# Exploring a minibinder interface, one substitution at a time

The target is an Hpt domain-containing protein from Nitrosomonadales.

Target sequence: MIDANTEGLRENGRQTSATAPVDVNVLKKLVGDDEAMIRELLHEFRLSSSGIAAELRAACAAGQATAAGALAHKLKSPARSVGALALGELCEKMEKAGKAGDTATLTMLLAGFELELAGVERFLEGRLS

Starting binder sequence: SRRLSRRFRRKIEYHLRKSRRKLHEYRANGGKPVSEEERDYNPEHAEALIDRLASLLEADDNQ

In silico complex, binder last:
Amino acid sequence: MIDANTEGLRENGRQTSATAPVDVNVLKKLVGDDEAMIRELLHEFRLSSSGIAAELRAACAAGQATAAGALAHKLKSPARSVGALALGELCEKMEKAGKAGDTATLTMLLAGFELELAGVERFLEGRLS
Amino acid sequence: SRRLSRRFRRKIEYHLRKSRRKLHEYRANGGKPVSEEERDYNPEHAEALIDRLASLLEADDNQ
């Protein structure tokens, strides 16, 4: 019905494709083919993102919109830097909702954030094994 | 249990300087690639890496 976006795989801003949750070429284009560096950055991201996500969950559950926005901001650049671009977009949306005090939007976005982060975590486990 | 080894920290510092220089050159070139090798350069991805690397150094400095 609303599948007009399937032909829009070239519409990267719409994100209707089944692309992988992490585009490691983003890092490769920035730091080169230094596999050791790439793996260290990915490993550090797994650790920091897990901690930030736990705090973000708690802030959302406590209705702390400003804190949730700040935590989403803290994760945004790391997510984008490793090529987790959809996760980074969710972080930006949550940051904006947090700044606006919009707890309803934060609650809605958190569900999608958890799903996207889980996909990112699974991808990184496979990539780093 | 300190996270950043001296070797990894030096690599972060190198890439941070390099990424900042490339972003500066890109902007000085009117927001356009400076060469064929750089035609796929994405300044938003570079900004994200710069922010992350700077944050890693700041966190390490506070250890």

All structures and binding effects here are model predictions, so experiments might show something different.

## Step 1: D51→F

What happens when an aspartate in the binder's second helix becomes phenylalanine?

Result: Predicted affinity falls. D51 hydrogen-bonds to target S77, whereas F51 finds no lasting partner. Binder H45 also loses target V26 and L85 while the first helix gains contacts, so the cost may lie in accommodating the ring more than in losing the hydrogen bond.

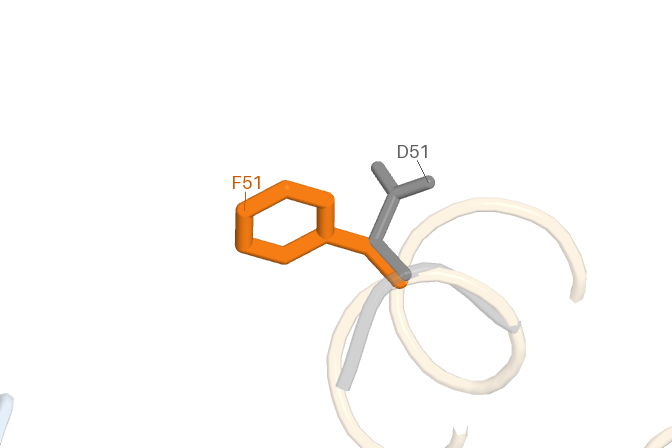
D51→F, with the old binder laid onto the new pose, the old side chain gray and the new one orange; target residues, blue in close-ups, are too distant to appear here. Each close-up shows one of several predicted models, with close polar atoms joined by dashes; the text goes by what most predictions agree on, which may be fewer bonds.

## Step 2: L56→A

How does a small alanine compare with leucine late in the binder's second helix?

Result: The substitution is predicted to destabilize the complex greatly. L56 rests against target E44, and alanine loses that contact. Binder A48 and L49 lose contacts too, as does D51, suggesting that leucine helps seat the whole helix.

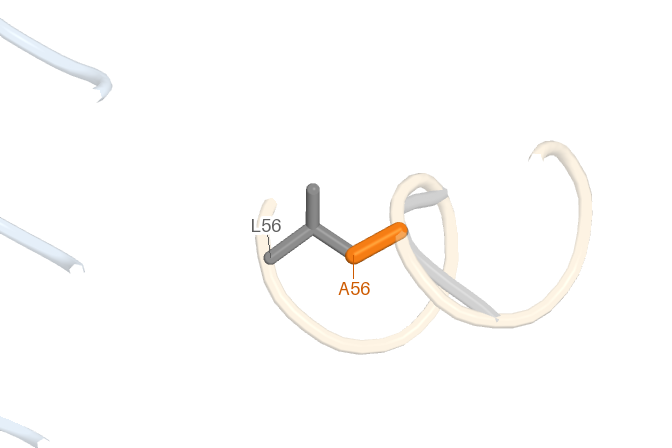
L56→A, with the old binder laid onto the new pose and no target residue near enough to draw.

## Step 3: A46→S

What does adding a hydroxyl do early in that helix?

Result: The variant comes out behind in the prediction. Both alanine and serine only graze target L30, but nearby binder H45, A48 and L49 lose contacts. Serine favors helices less than alanine does, which may unsettle this stretch.

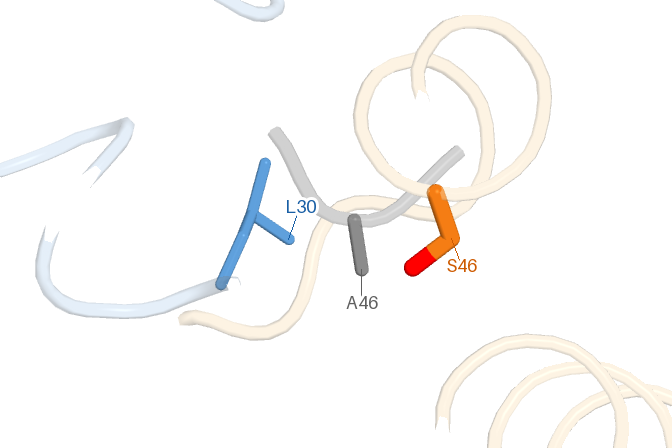
A46→S beside target L30.

## Step 4: L56→I

Back at binder position 56, does it matter where the side chain branches?

Result: Isoleucine is predicted to diminish binding. It still meets target E44, yet binder L49 loses target S81, and the hydrogen bond from binder D51 to target S77 disappears. Both losses also accompany alanine, so leucine's particular shape may matter for positioning the helix.

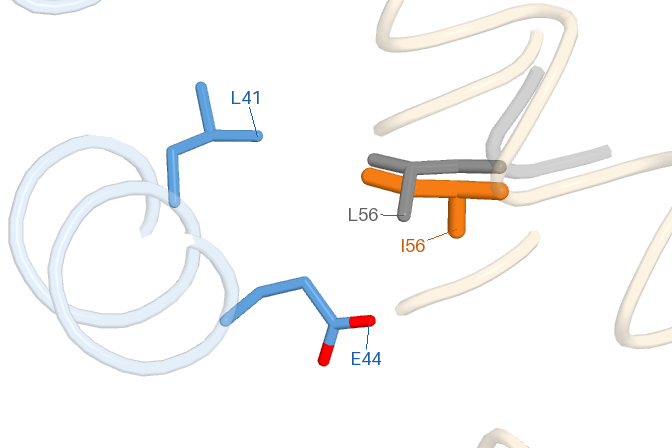
L56→I with target L41 and E44.

## Step 5: Y41→F

What if a tyrosine in a binder loop gives up its hydroxyl?

Result: Predicted affinity rises. Neither ring has a persistent contact with the target, so the contacts do not explain the gain. Y41→F joins the parent sequence, the design on which further substitutions are made.

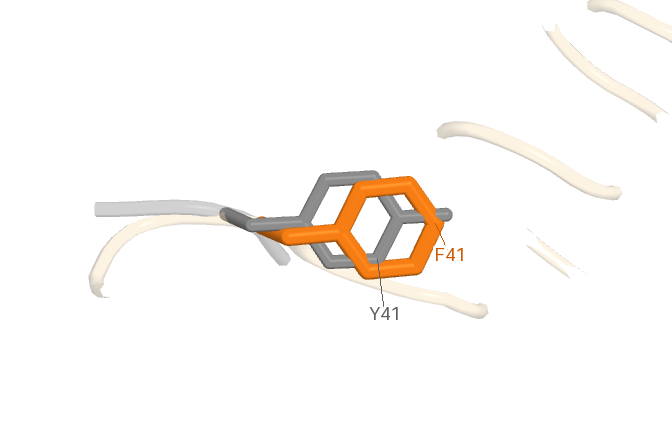
Y41→F, with no target residue close enough to show.

## Step 6: L53→Y

How does a larger, aromatic side chain fare midway along the binder's second helix?

Result: It is predicted to destabilize the complex. L53 only brushes target M37 and L41, while tyrosine presses against both and reaches V31. More contact need not help: this nonpolar patch may accommodate the bulky ring or its polar hydroxyl poorly.

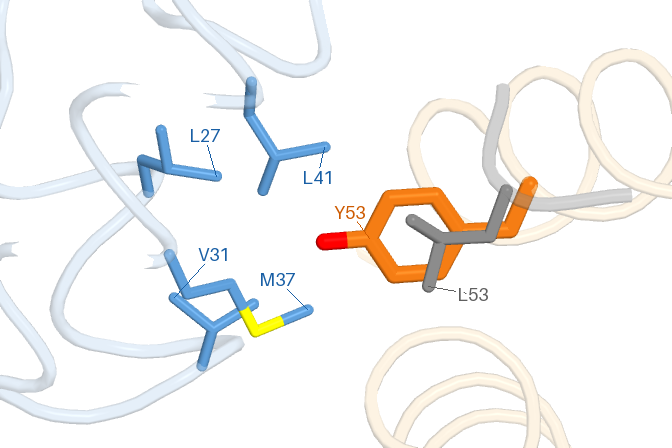
L53→Y among target L27, V31, M37 and L41.

## Step 7: L49→P

What follows when proline replaces leucine one turn earlier?

Result: Predicted affinity falls steeply. L49 lies against target L30, but the proline variant cannot be placed reliably on the target, so its contacts are unknown. Proline lacks the backbone NH that helical hydrogen bonding uses, and it probably distorts the helix as well as removing leucine's nonpolar surface.

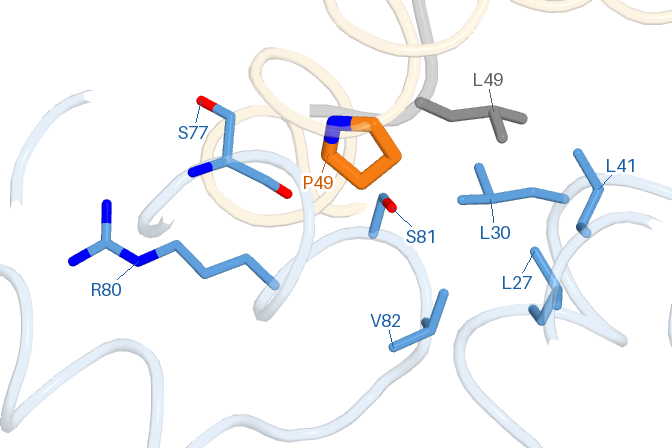
L49→P, with the variant laid onto the earlier pose near target L27, L30, L41, S77, R80, S81 and V82.

## Step 8: S55→D

What comes of placing a negative charge at position 55 in the binder's second helix?

Result: The substitution is predicted to boost binding greatly, and it enters the parent sequence alongside F41. Neither serine nor aspartate engages the target consistently, leaving the gain unexplained by contacts. A longer-range electrostatic effect is possible, but that is conjecture.

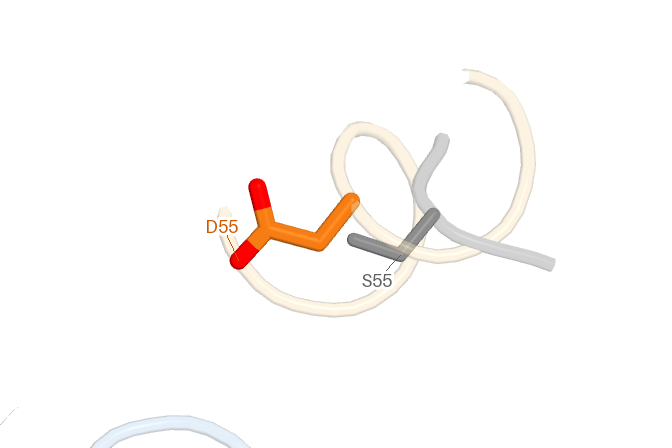
S55→D, with no target residue within drawing distance.

## Step 9: F8→Y

In the binder's first helix, what does a hydroxyl on the phenylalanine ring change?

Result: The variant comes out far behind in the prediction. F8 nestles against target M37, E40 and L41, and tyrosine keeps M37 and E40 but loses L41. A plausible reading is that the polar tip keeps the ring from settling against that leucine.

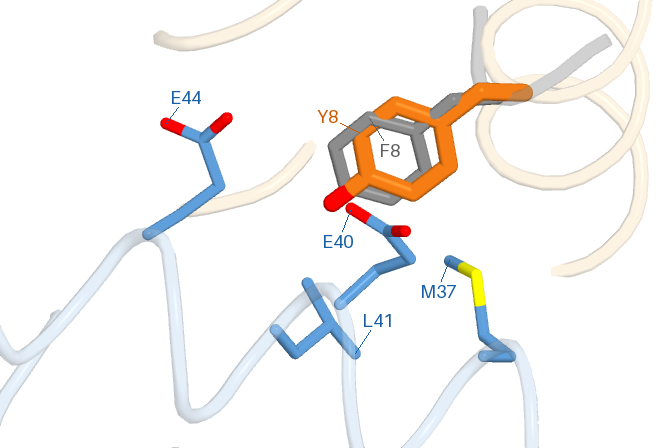
F8→Y with target M37, E40, L41 and E44.

## Step 10: K11→R

What happens when one positive side chain replaces another in the same helix?

Result: Predicted affinity falls. Arginine preserves lysine's salt bridge to target D34 and its contact with M37. Binder H15 even gains a hydrogen bond to target D34, and binder D40 a salt bridge to target K29, so the contacts offer no clear reason for the decline.

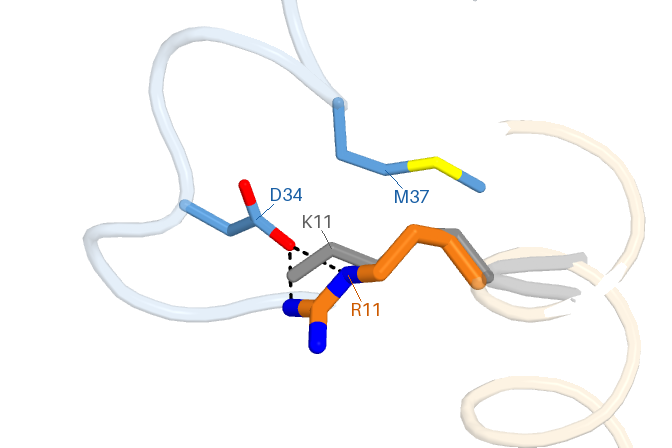
K11→R beside target D34 and M37.

## Step 11: R52→W

How does the binder's second helix respond to trading a charged arginine for tryptophan?

Result: The substitution is predicted to stabilize the complex, and the parent sequence now carries Y41→F/S55→D/R52→W. Arginine touches target L41 and P78, forms a salt bridge with E44, and hydrogen-bonds to S81 and the L41 backbone. Tryptophan gives up those polar bonds and lies against target L41, F45, P78, S81 and V82.

Binder A48 and L49 now make backbone hydrogen bonds to target S81, and binder F8 picks up target E44 as binder L56 lets it go. The largely nonpolar pocket appears to suit a broad ring better than a flexible, charged chain.

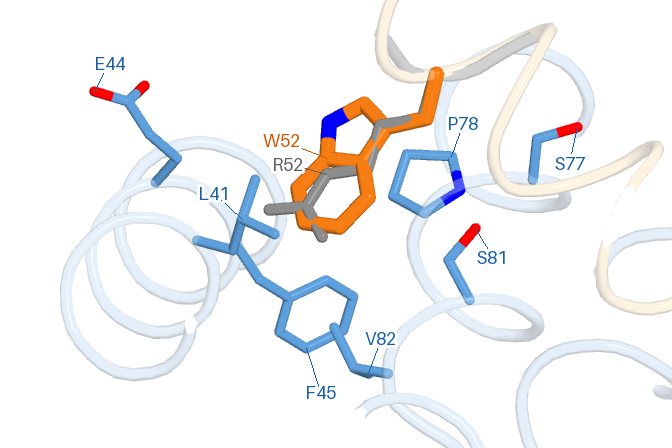
R52→W among target L41, E44, F45, S77, P78, S81 and V82.

## Step 12: I12→L

What does moving a branch point do in the binder's first helix?

Result: Predicted affinity is essentially unchanged, and I12 stays. Isoleucine skims target M37, while leucine skims M37 and L41. Such light contact may explain why either shape serves.

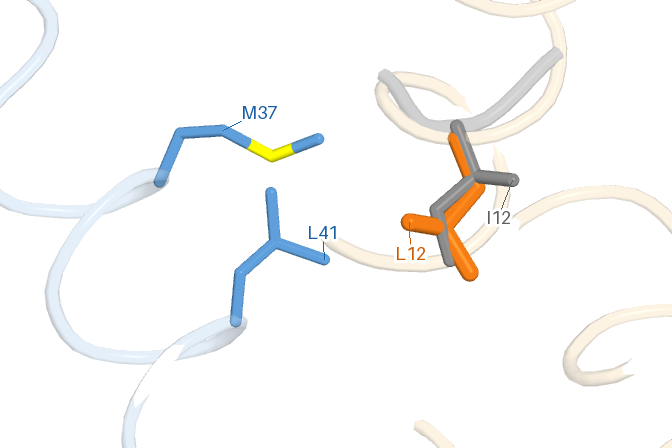
I12→L near target M37 and L41.

## Step 13: D51→L

Returning to binder position 51, how does leucine compare with aspartate?

Result: The two come out about level in the prediction, so D51 remains. Leucine replaces the hydrogen bond to target S77 with a glancing touch. That bond looks dispensable, at least in this parent sequence, which cautions against blaming its loss alone for the phenylalanine outcome.

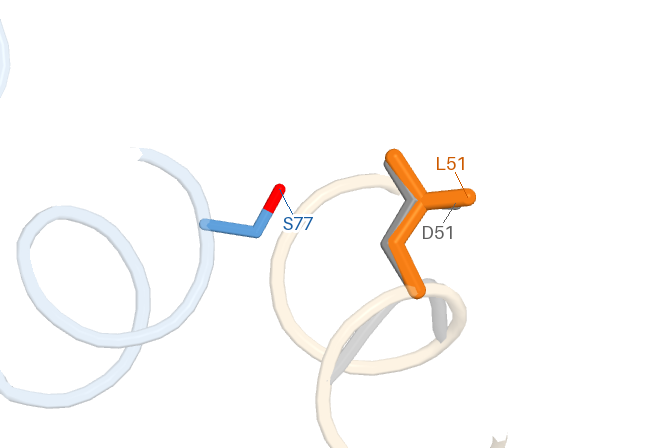
D51→L beside target S77.

## Step 14: K11→G

What if binder position 11 has no side chain at all?

Result: Predicted binding hardly moves, and the parent sequence keeps K11. Glycine loses the salt bridge to target D34 and retains only faint contact with M37, while target E44 passes from binder F8 to L56. The bridge may contribute little overall, as is common when water competes for the charges.

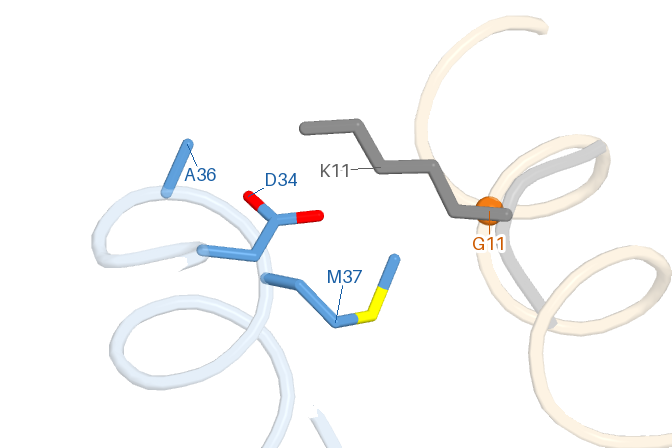
K11→G with target D34, A36 and M37.

## Step 15: L53→V

How does a smaller side chain fare at binder position 53?

Result: The complex is predicted to be about as stable as before, and L53 is retained. Valine loses leucine's slight contact with target L41, while binder I12 meets target M37 and binder H15 hydrogen-bonds to the backbone of target V31. Taken with tyrosine, this suggests that the position tolerates shrinking better than growing.

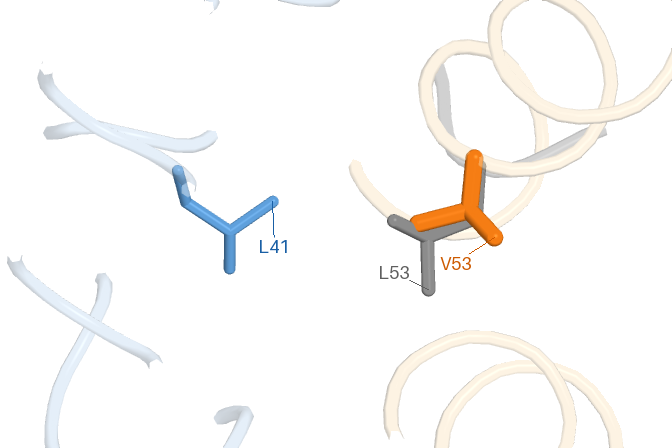
L53→V near target L41.

## Step 16: R2→K

What happens when lysine replaces arginine in the loop at the binder's N-terminus?

Result: Predicted affinity holds roughly steady, and R2 stays. Arginine forms a salt bridge with target E44, whereas lysine has no regular partner. This charge pair also seems to add little, perhaps because chain ends tend to be mobile.

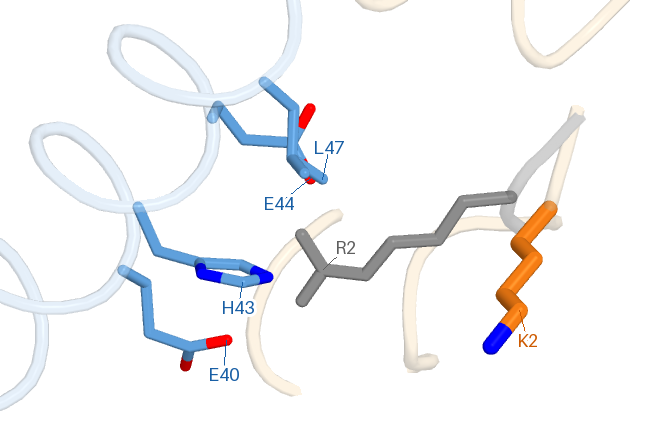
R2→K with target E40, H43, E44 and L47.

## Step 17: W52→L

How does leucine, also hydrophobic, compare with tryptophan at binder position 52?

Result: It is predicted to diminish binding sharply. Leucine touches target E44 and F45 but loses L41, P78, S81 and V82. The binder shifts, with its F8 leaving target L41 and E44 and its H45 leaving target V26. Since both arginine and tryptophan reach target P78 and S81, this pocket probably requires reach and size as well as favoring nonpolar surface.

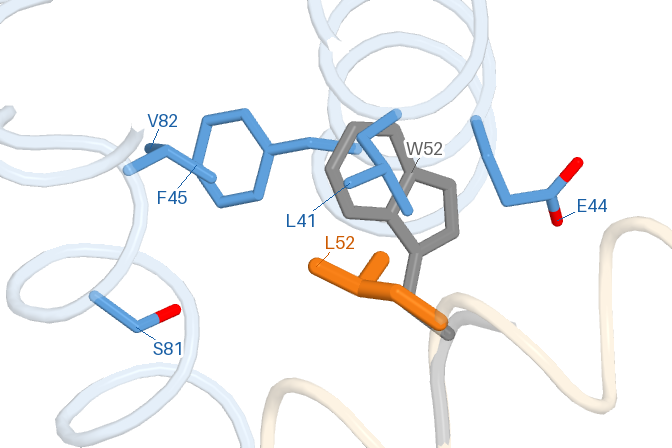
W52→L, with the old binder laid onto the new pose, beside target L41, E44, F45, S81 and V82.

## The resulting design: Y41→F/R52→W/S55→D

The best design carries these three substitutions. It comes out far ahead of the starting binder in the prediction, and its interface is modelled with confidence.

Final binder sequence: SRRLSRRFRRKIEYHLRKSRRKLHEYRANGGKPVSEEERDFNPEHAEALIDWLADLLEADDNQ

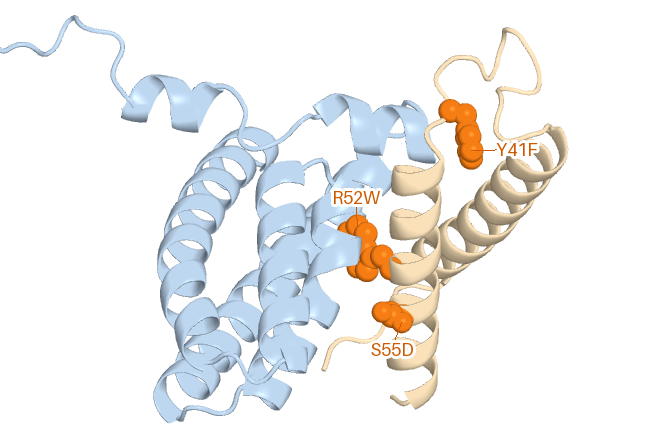
The final complex, with the target pale blue, the binder pale orange and the side chains that differ from the start as orange spheres.

## What does this target want from a binder?

The predictions favor an aromatic anchor on each binder helix. Tryptophan is the best residue tried at position 52, where it spans target L41, F45, P78, S81 and V82. At position 8, phenylalanine is strongly preferred to tyrosine against target M37, E40, L41 and E44.

Around these anchors, they favor keeping binder L49 against target L30, with A48 and L49 placed for backbone hydrogen bonds to target S81. Alanine at binder position 46 and leucine at 56 are also preferred, although both are tested only before W52 arrives. Binder H15 meets target V31 and M37, and binder H45 meets target V26 and L30, but no substitution tests either histidine. Binder F41 and especially D55 raise predicted affinity without any persistent target contact.

The polar bonds made by binder R2, K11 and D51 each appear dispensable, though arginine at 11 and phenylalanine at 51 are disfavored. The predictions also argue against tyrosine at binder position 53, and most strongly against proline at 49, a ring hydroxyl at 8, and cutting back to leucine at 52 or alanine at 56.